Substitutions in a minibinder against 5-formyltetrahydrofolate cyclo-ligase

The starting design is a 94-residue minibinder that rests two helices against 5-formyltetrahydrofolate cyclo-ligase from Flammeovirgaceae. Every structure and binding effect described here is predicted by computation, not measured.

Target sequence: MFAAQKAELRKEILKQRKELSTEEVNAQAEKLTVQLIDFVEKENVSCVHTYLPIQNELNTLPFVEYCLSKGIKIIVPKTLGERQMKNLDLESLEDLVEGKYKTLYPKSEKVFEGNYDMIIVPALAYDTNGGRLGYGAGYYDTFLKQHPHAVKIGLAYPFQVVESVPMEEHDVPLDMLFA

Starting design: MSEEQKKLKAKFEALQKKLEELMAFQRKRALKAIAEGAKPPDPEEQLFRAIRQKRMKSIQKSLEEIAEKGGIKDPKKYELPTSDELIEKLKKEQ

Folding the sequences together gives this model.
Amino acid sequence: MFAAQKAELRKEILKQRKELSTEEVNAQAEKLTVQLIDFVEKENVSCVHTYLPIQNELNTLPFVEYCLSKGIKIIVPKTLGERQMKNLDLESLEDLVEGKYKTLYPKSEKVFEGNYDMIIVPALAYDTNGGRLGYGAGYYDTFLKQHPHAVKIGLAYPFQVVESVPMEEHDVPLDMLFA
Amino acid sequence: MSEEQKKLKAKFEALQKKLEELMAFQRKRALKAIAEGAKPPDPEEQLFRAIRQKRMKSIQKSLEEIAEKGGIKDPKKYELPTSDELIEKLKKEQ
């Protein structure tokens, strides 16, 4: 039952995301970057885990650039098989190389094993009660269970916010949603 | 001491340092709020206070679990008041 609901929601959200104009992508990124910077400064955040955007995902790069300019540590994932991620130090945007499927990761591949203050969690849909619908591979559910002390933040286009996301008992909810 | 015990002790010390940093930050924010007249927090500040409290409680739970598993005797206990409770306490102390 939930599997069919999730598949239908994923398909609808992906369709809408593909249809975003460059202007819409840039406008939302600018808006949410201001909110992210405000949070980071007000809460003395020093270590951030974040995805790097692909295919019209909410563009995190302006926020990443801000963090690097302020000496805030940025850690980015390189996905592996079997619901595993390699979490890598990003010291400069110039260190990024393109991998399989147009994903970006730091060429140094320096693994980070410390604690995060904040984790930006990618998803296709969100609700206002911490619910999120991922891409279906479970990478973040495993990762978030391992990092209970970090603030879990979602970034959304307005169409990604739905009334209720079908959630399972073991899913880790978000703490905040910027939309 | 085993390698596992060394890792538990290192994890405990790192989390303890983080908790104390968050507590100091909360105190700094409470003193600022008092200096500004201790106005009711707006919804954004209320959310940030709740998140900070959740983080501190989460860390305290982990410290207690690690201390029990790692045989750490008499671990330091932390009082974790809400921001409102801390503001009221600090106002009484001048």
């Amino acid at each position: 039952m939930f599997a069919a609901q999730k598949a239908e929601l994923r398909k609808e959200i992906l369709k809408q995301r593909k249809e975003l104009s460059t202007e819409e992508v840039n406008a939302q990124a600018e808006k949410l970057t201001v909110q992210l910077i405000d949070f980071v400064e007000k809460e003395n955040v020093s270590c951030v885990h974040t995805y790097l955007p692909i295919q019209n995902e909410l563009n995190t790069l302006p926020f990443v650039e801000y963090c690097l300019s302020k000496g805030i540590k940025i850690i980015v994932p390189k996905t592996l098989g079997e619901r595993q991620m390699k979490n890598l130090d990003l010291e400069s945007l110039e260190d990024l190389v393109e991998g399989k499927y147009k994903t970006l990761y730091p060429k140094s591949e320096k693994v980070f094993e410390g604690n995060y203050d904040m984790i930006i969690v990618p998803a296709l849909a969100y609700d206002t009660n911490g619910g999120r619908l991922g891409y279906g591979a479970g990478y973040y559910d495993t990762f978030l269970k391992q990092h209970p002390h970090a603030v879990k933040i979602g970034l959304a286009y307005p169409f990604q916010v739905v009334e209720s996301v079908p959630m399972e008992e073991h899913d880790v909810p978000l703490d905040m949603l910027f939309a | 001491m085993s390698e596992e015990q060394k890792k538990l002790k290192a994890k405990f010390e790192a989390l303890q340092k983080k908790l104390e940093e968050l507590m100091a930050f909360q105190r700094k924010r409470a003193l600022k709020a008092i200096a500004e007249g201790a106005k009711p927090p707006d919804p954004e500040e209320q959310l940030f206070r709740a998140i900070r409290q959740k983080r501190m409680k989460s860390i305290q739970k982990s410290l207690e679990e690690i201390a029990e598993k790692g045989g750490i005797k008499d671990p330091k206990k932390y009082e974790l008041p809400t921001s409102d409770e801390l503001i009221e306490k600090l106002k009484k102390e001048q």

The binder's second helix makes most of the contacts. Its L47, F48 and I51 cover a nonpolar target patch formed by F39, V151 and M176, while its E44, R52, K54 and R55 form salt bridges with target K42, E43, D175 and D117, respectively. Farther along, binder S58, I59 and S62 meet H149 in a target loop. The first helix contributes K18, F25 and R29. Each candidate below makes one substitution in the working design, the best so far.

1. Problem: What does F25→N do in the binder's first helix? Solution: The candidate is expected to be a stronger binder. F25 lay against target E43 and N44, whereas N25 hydrogen-bonds to the backbone of target K42. A small amide probably suits this polar edge better than an aromatic ring does. N25 enters the working design.

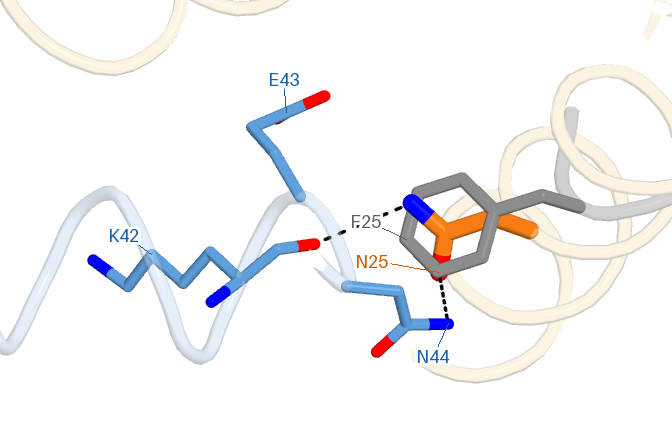
F25→N beside target K42, E43 and N44, with the old side chain gray, the new one orange and target residues blue. Dashes in these pictures mark polar contacts in a single prediction; a bond that most other predictions lack is treated as absent in the text.

2. Problem: How does R55→T in the second helix fare? Solution: A much weaker binder is expected. R55 packs against target D117 and V151, forms a salt bridge with D117 and hydrogen-bonds to the backbone of H149. With threonine, no reliable bound arrangement emerges. This short, neutral side chain presumably cannot span those partners, and R55 stays.

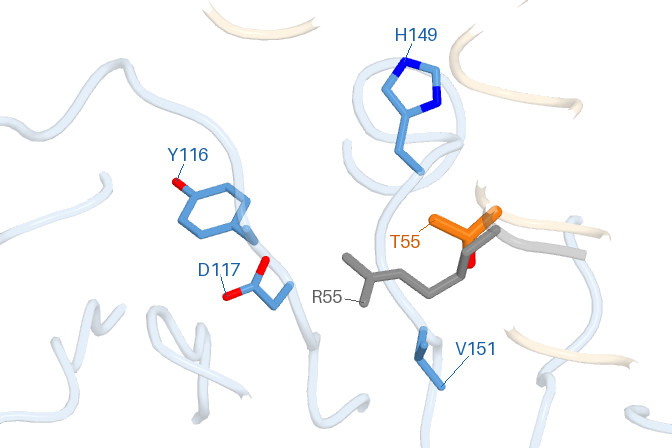
R55→T with target Y116, D117, H149 and V151.

3. Problem: What follows from S58→D, also in the second helix? Solution: This candidate is expected to bind far more weakly. S58 hydrogen-bonds to target H149, and D58 makes such a bond through its own backbone. The larger, charged side chain may fit poorly against the target loop, so serine is kept.

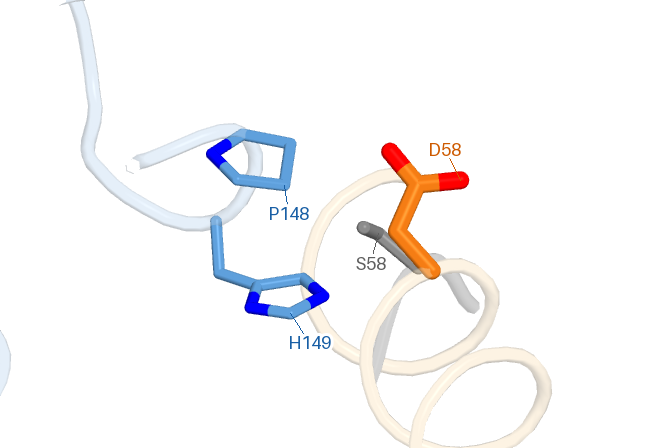
S58→D near target P148 and H149.

4. Problem: What is the effect of R55→Y? Solution: The expectation is a weaker binder. Tyrosine lies against target H149 and A150, but lacks arginine's salt bridge to D117 and its hydrogen bond to the H149 backbone. Binder R29 also comes near the like-charged target K42. Ring packing apparently cannot replace the polar contacts, and the working design is unchanged.

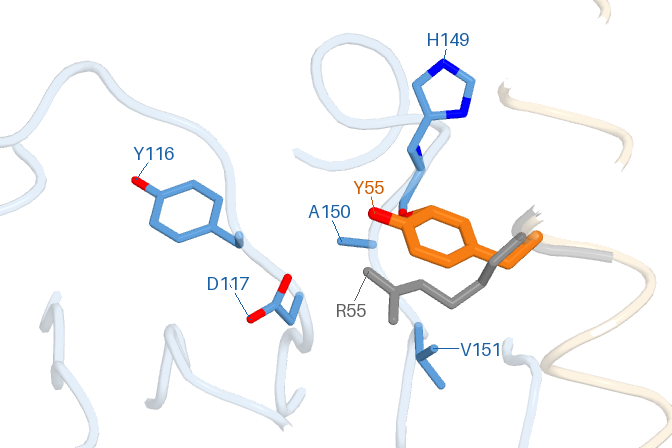
R55→Y among target Y116, D117, H149, A150 and V151.

5. Problem: How does K18→H in the first helix affect the design? Solution: It is expected to make a weaker binder. K18 forms a salt bridge with target D117, while the shorter, mostly neutral histidine only grazes N115, Y116 and D117. Binder N25 gains contact with target N44, and R29 bonds to the backbone of target E43, but these seem not to repay the lost charge pair. K18 remains.

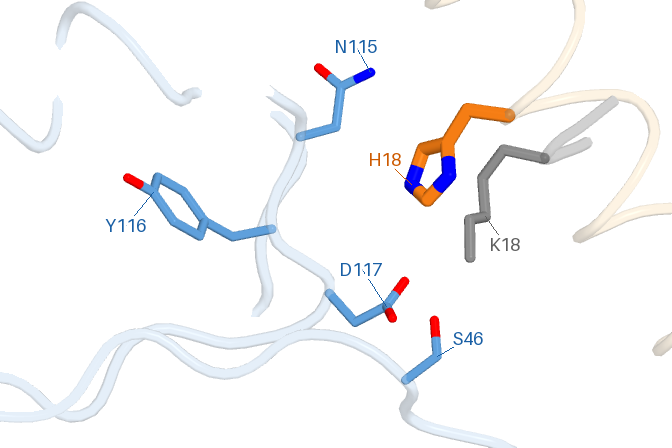
K18→H with target S46, N115, Y116 and D117.

6. Problem: What happens with I59→L in the second helix? Solution: Predicted binding is about the same. Both side chains rest against target H149, suggesting that this contact accepts either branching pattern. The working design keeps I59.

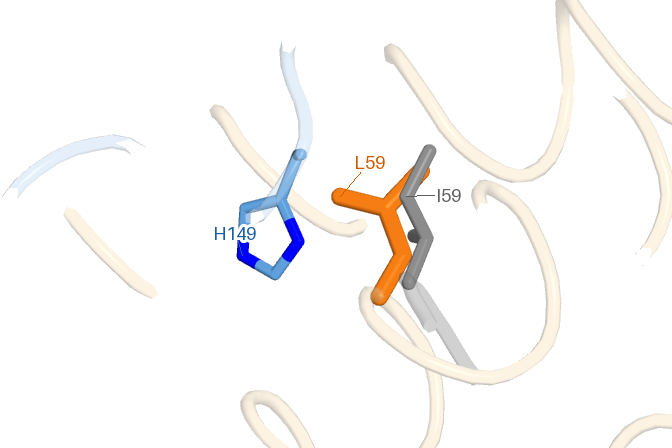
I59→L next to target H149.

7. Problem: What does K39→P do in a binder loop? Solution: The candidate is expected to be a comparable binder. Neither residue holds a lasting contact with the target, and the loop appears to accommodate proline's restricted backbone. The substitution is not adopted.

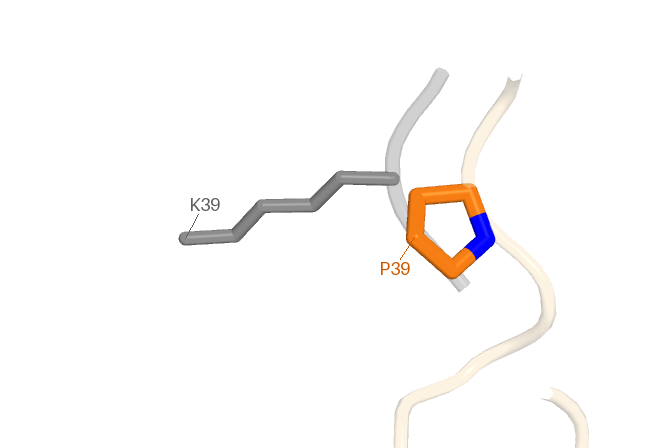
K39→P, with no target residue close enough to draw.

8. Problem: How does L15→F in the first helix turn out? Solution: It is expected to give a much weaker binder. L15 only brushes target H149, yet phenylalanine leaves the complex without a dependable structure. The ring may crowd the target loop or disturb the binder's own helix packing, though so light a contact cannot settle the cause. L15 stays.

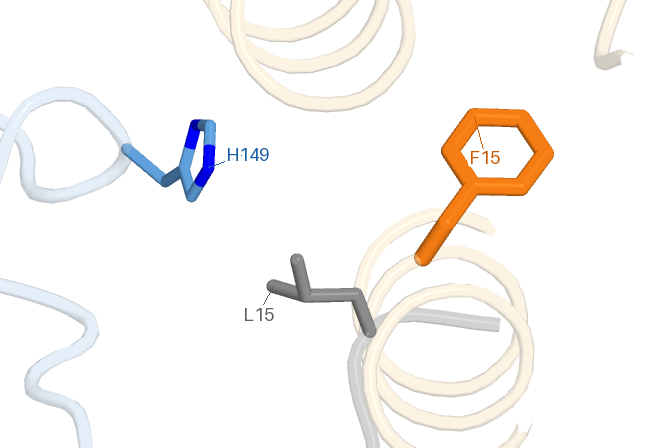
L15→F near target H149, with the variant overlaid on the earlier design's pose.

9. Problem: What comes of S58→N? Solution: A far weaker binder is the prediction. Serine's hydrogen bond to target H149 gives way to one with the backbone of P148, and binder F48 loses contact with target K42. Since neutral asparagine and charged aspartate both do badly, size or hydrogen-bond geometry is a likelier explanation than charge alone. S58 is retained.

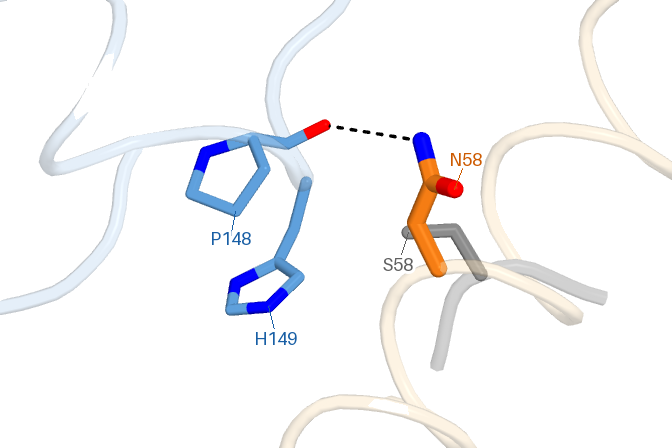
S58→N beside target P148 and H149.

10. Problem: What does the charge reversal E44→K do in the second helix? Solution: The result is expected to be a weaker binder. E44 pairs with target K42 while sitting near the like-charged D38. Lysine pairs with D38 instead, and binder N25 gains contact with target N44. The K42 bridge may be the more valuable one, although the contacts alone do not show why. E44 stays.

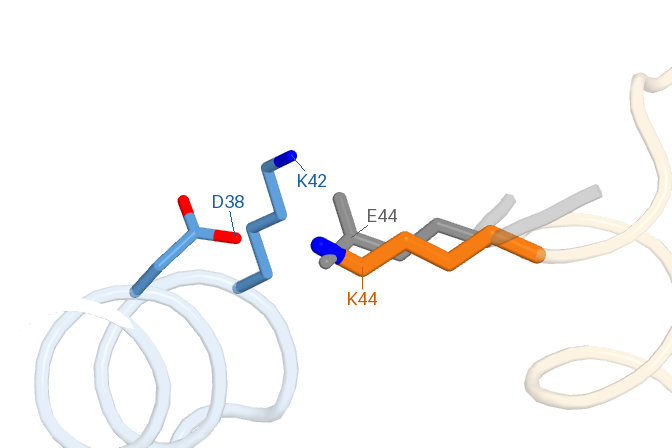
E44→K with target D38 and K42.

11. Problem: How does R29→P in the first helix compare? Solution: Binding is expected to be weaker. In the working design R29 makes only glancing contact with target K42, and proline has no persistent target contact. Proline lacks the backbone hydrogen that a helix needs, so local distortion is a plausible cause. It is not carried forward.

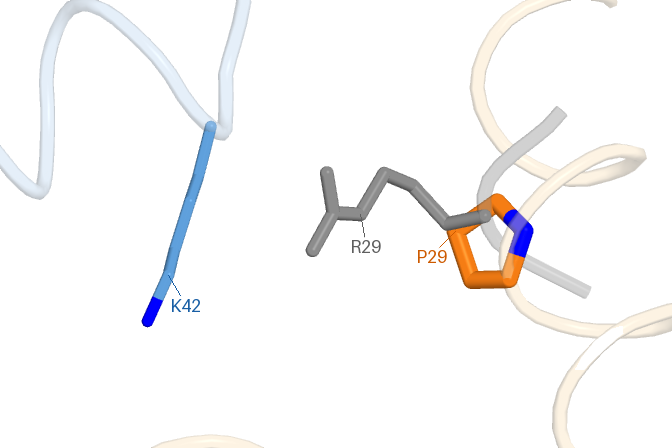
R29→P near target K42.

12. Problem: What about R29→Q? Solution: The candidate is expected to bind about as well as the working design. Glutamine replaces the light touch on target K42 with a hydrogen bond to its backbone, for no clear gain. This suggests that proline's cost came from the helix rather than the missing charge. R29 remains.

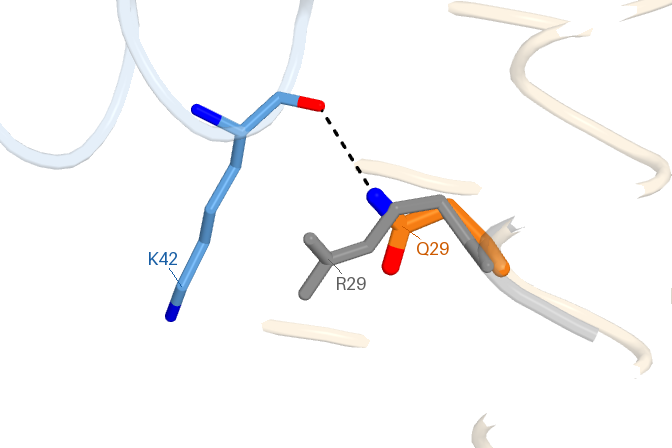
R29→Q near target K42.

13. Problem: What does K11→E do in the first helix? Solution: A stronger binder is expected. Neither residue keeps a contact with the target, so the interface does not explain the gain. Glutamate might ease repulsion among the helix's many lysines, but that is conjecture. E11 joins N25 in the working design.

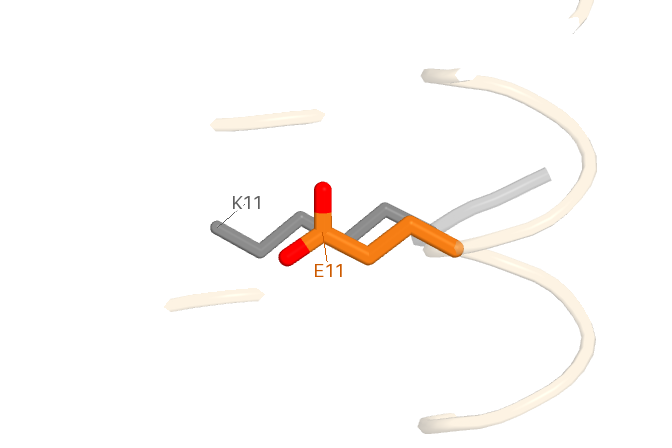
K11→E, with no target residue within drawing range.

14. Problem: How does R52→V in the second helix fare? Solution: This is expected to be a much weaker binder. R52 forms a salt bridge with target E43, and with valine the binder finds no convincing placement. Valine cannot make that charge pair and is also less suited to a helix, so either may contribute. R52 is kept.

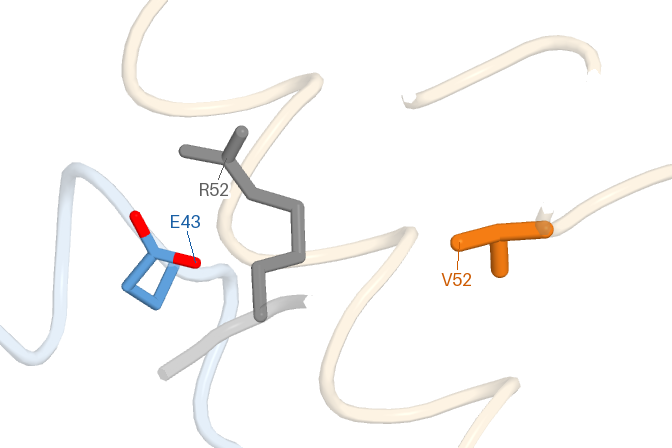
R52→V near target E43, with the variant superimposed on the earlier design's pose.

15. Problem: What is the effect of P81→E in a binder loop? Solution: Expected binding is essentially unchanged. Neither proline nor glutamate engages the target in a sustained way, which fits a position outside the interface. The working design retains P81.

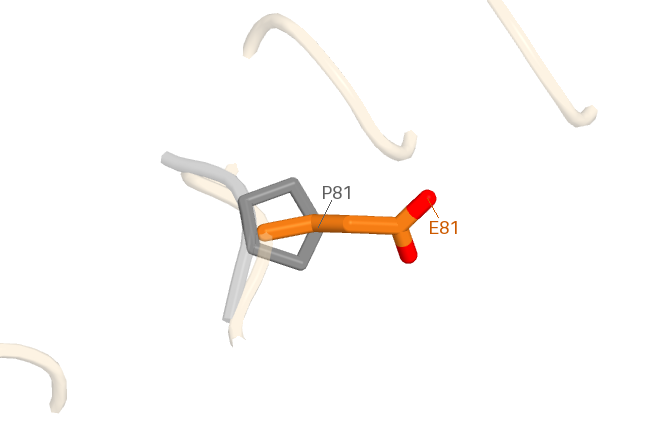
P81→E, with no target residue near enough to show.

16. Problem: What happens with R55→K? Solution: The candidate is expected to be a far weaker binder. Lysine keeps the salt bridge to target D117, bonds to that residue's backbone and lies against H149. However, it loses arginine's packing on V151 and the hydrogen bond to the H149 backbone. Positive charge alone seems insufficient, perhaps because arginine's broad, flat tip can hold both target loops at once. R55 stays.

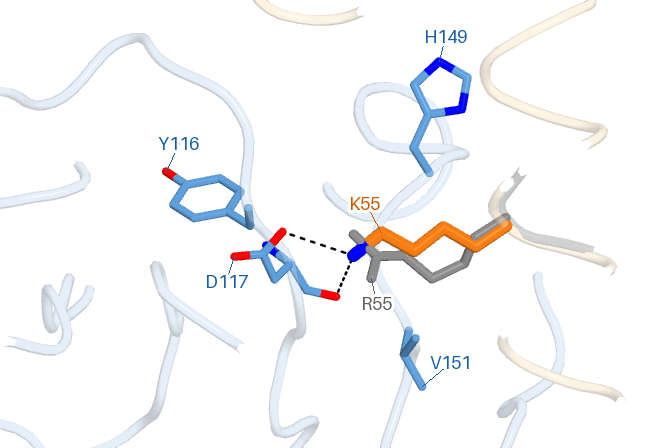
R55→K with target Y116, D117, H149 and V151.

17. Problem: What does F48→L do in the second helix? Solution: A binder of similar strength is expected. Leucine preserves the packing on target F39 and M176 but not on K42. Binder N25 loses its bond to the K42 backbone, while R29 trades packing on K42 for that bond and adds a salt bridge to target E43. These shifts may offset one another, and the patch appears not to require a ring. F48 remains.

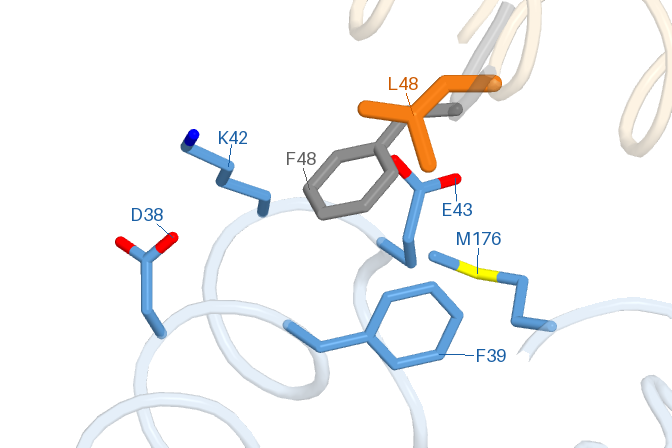
F48→L among target D38, F39, K42, E43 and M176.

18. Problem: How does R55→Y fare now that the working design carries E11? Solution: It is expected to be a much weaker binder. This time no trustworthy complex emerges to replace arginine's contacts with target D117, H149 and V151. The penalty is larger than before, for reasons the contacts do not reveal, but both tyrosine candidates point the same way. R55 is kept.

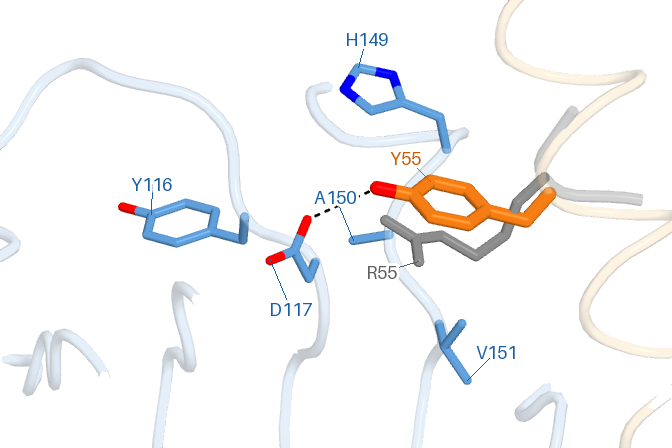
R55→Y with target Y116, D117, H149, A150 and V151.

The best design overall carries F25→N and K11→E and is expected to be a much stronger binder than the start. In its confidently modelled interface, N25 hydrogen-bonds to both target N44 and the backbone of target K42.

Final design: MSEEQKKLKAEFEALQKKLEELMANQRKRALKAIAEGAKPPDPEEQLFRAIRQKRMKSIQKSLEEIAEKGGIKDPKKYELPTSDELIEKLKKEQ

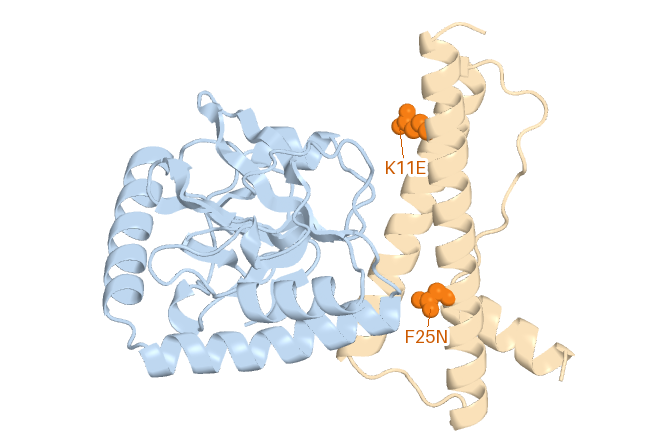
The final complex, with the target pale blue, the binder pale orange and side chains that differ from the start shown as orange spheres.

The predictions favor a binder that meets this target's acidic residues with long, positive side chains: R55 and K18 for target D117, and R52 for target E43. Position 55 appears to need arginine specifically. They also favor a small serine at binder position 58 against target H149, glutamate at 44 facing target K42, and asparagine over phenylalanine at 25. Glutamate at 11 is preferred despite having no steady target contact.

Nonpolar side chains at binder positions 47, 48 and 51 cover target F39, V151 and M176, with leucine tolerated at 48, as it is at 59 against target H149. Binder L47, I51, K54 and S62 make contacts but are untested. The predictions argue against removing the tested salt bridges, enlarging binder positions 15 or 58 beside the target's H149 loop, and placing proline in the first helix at 29.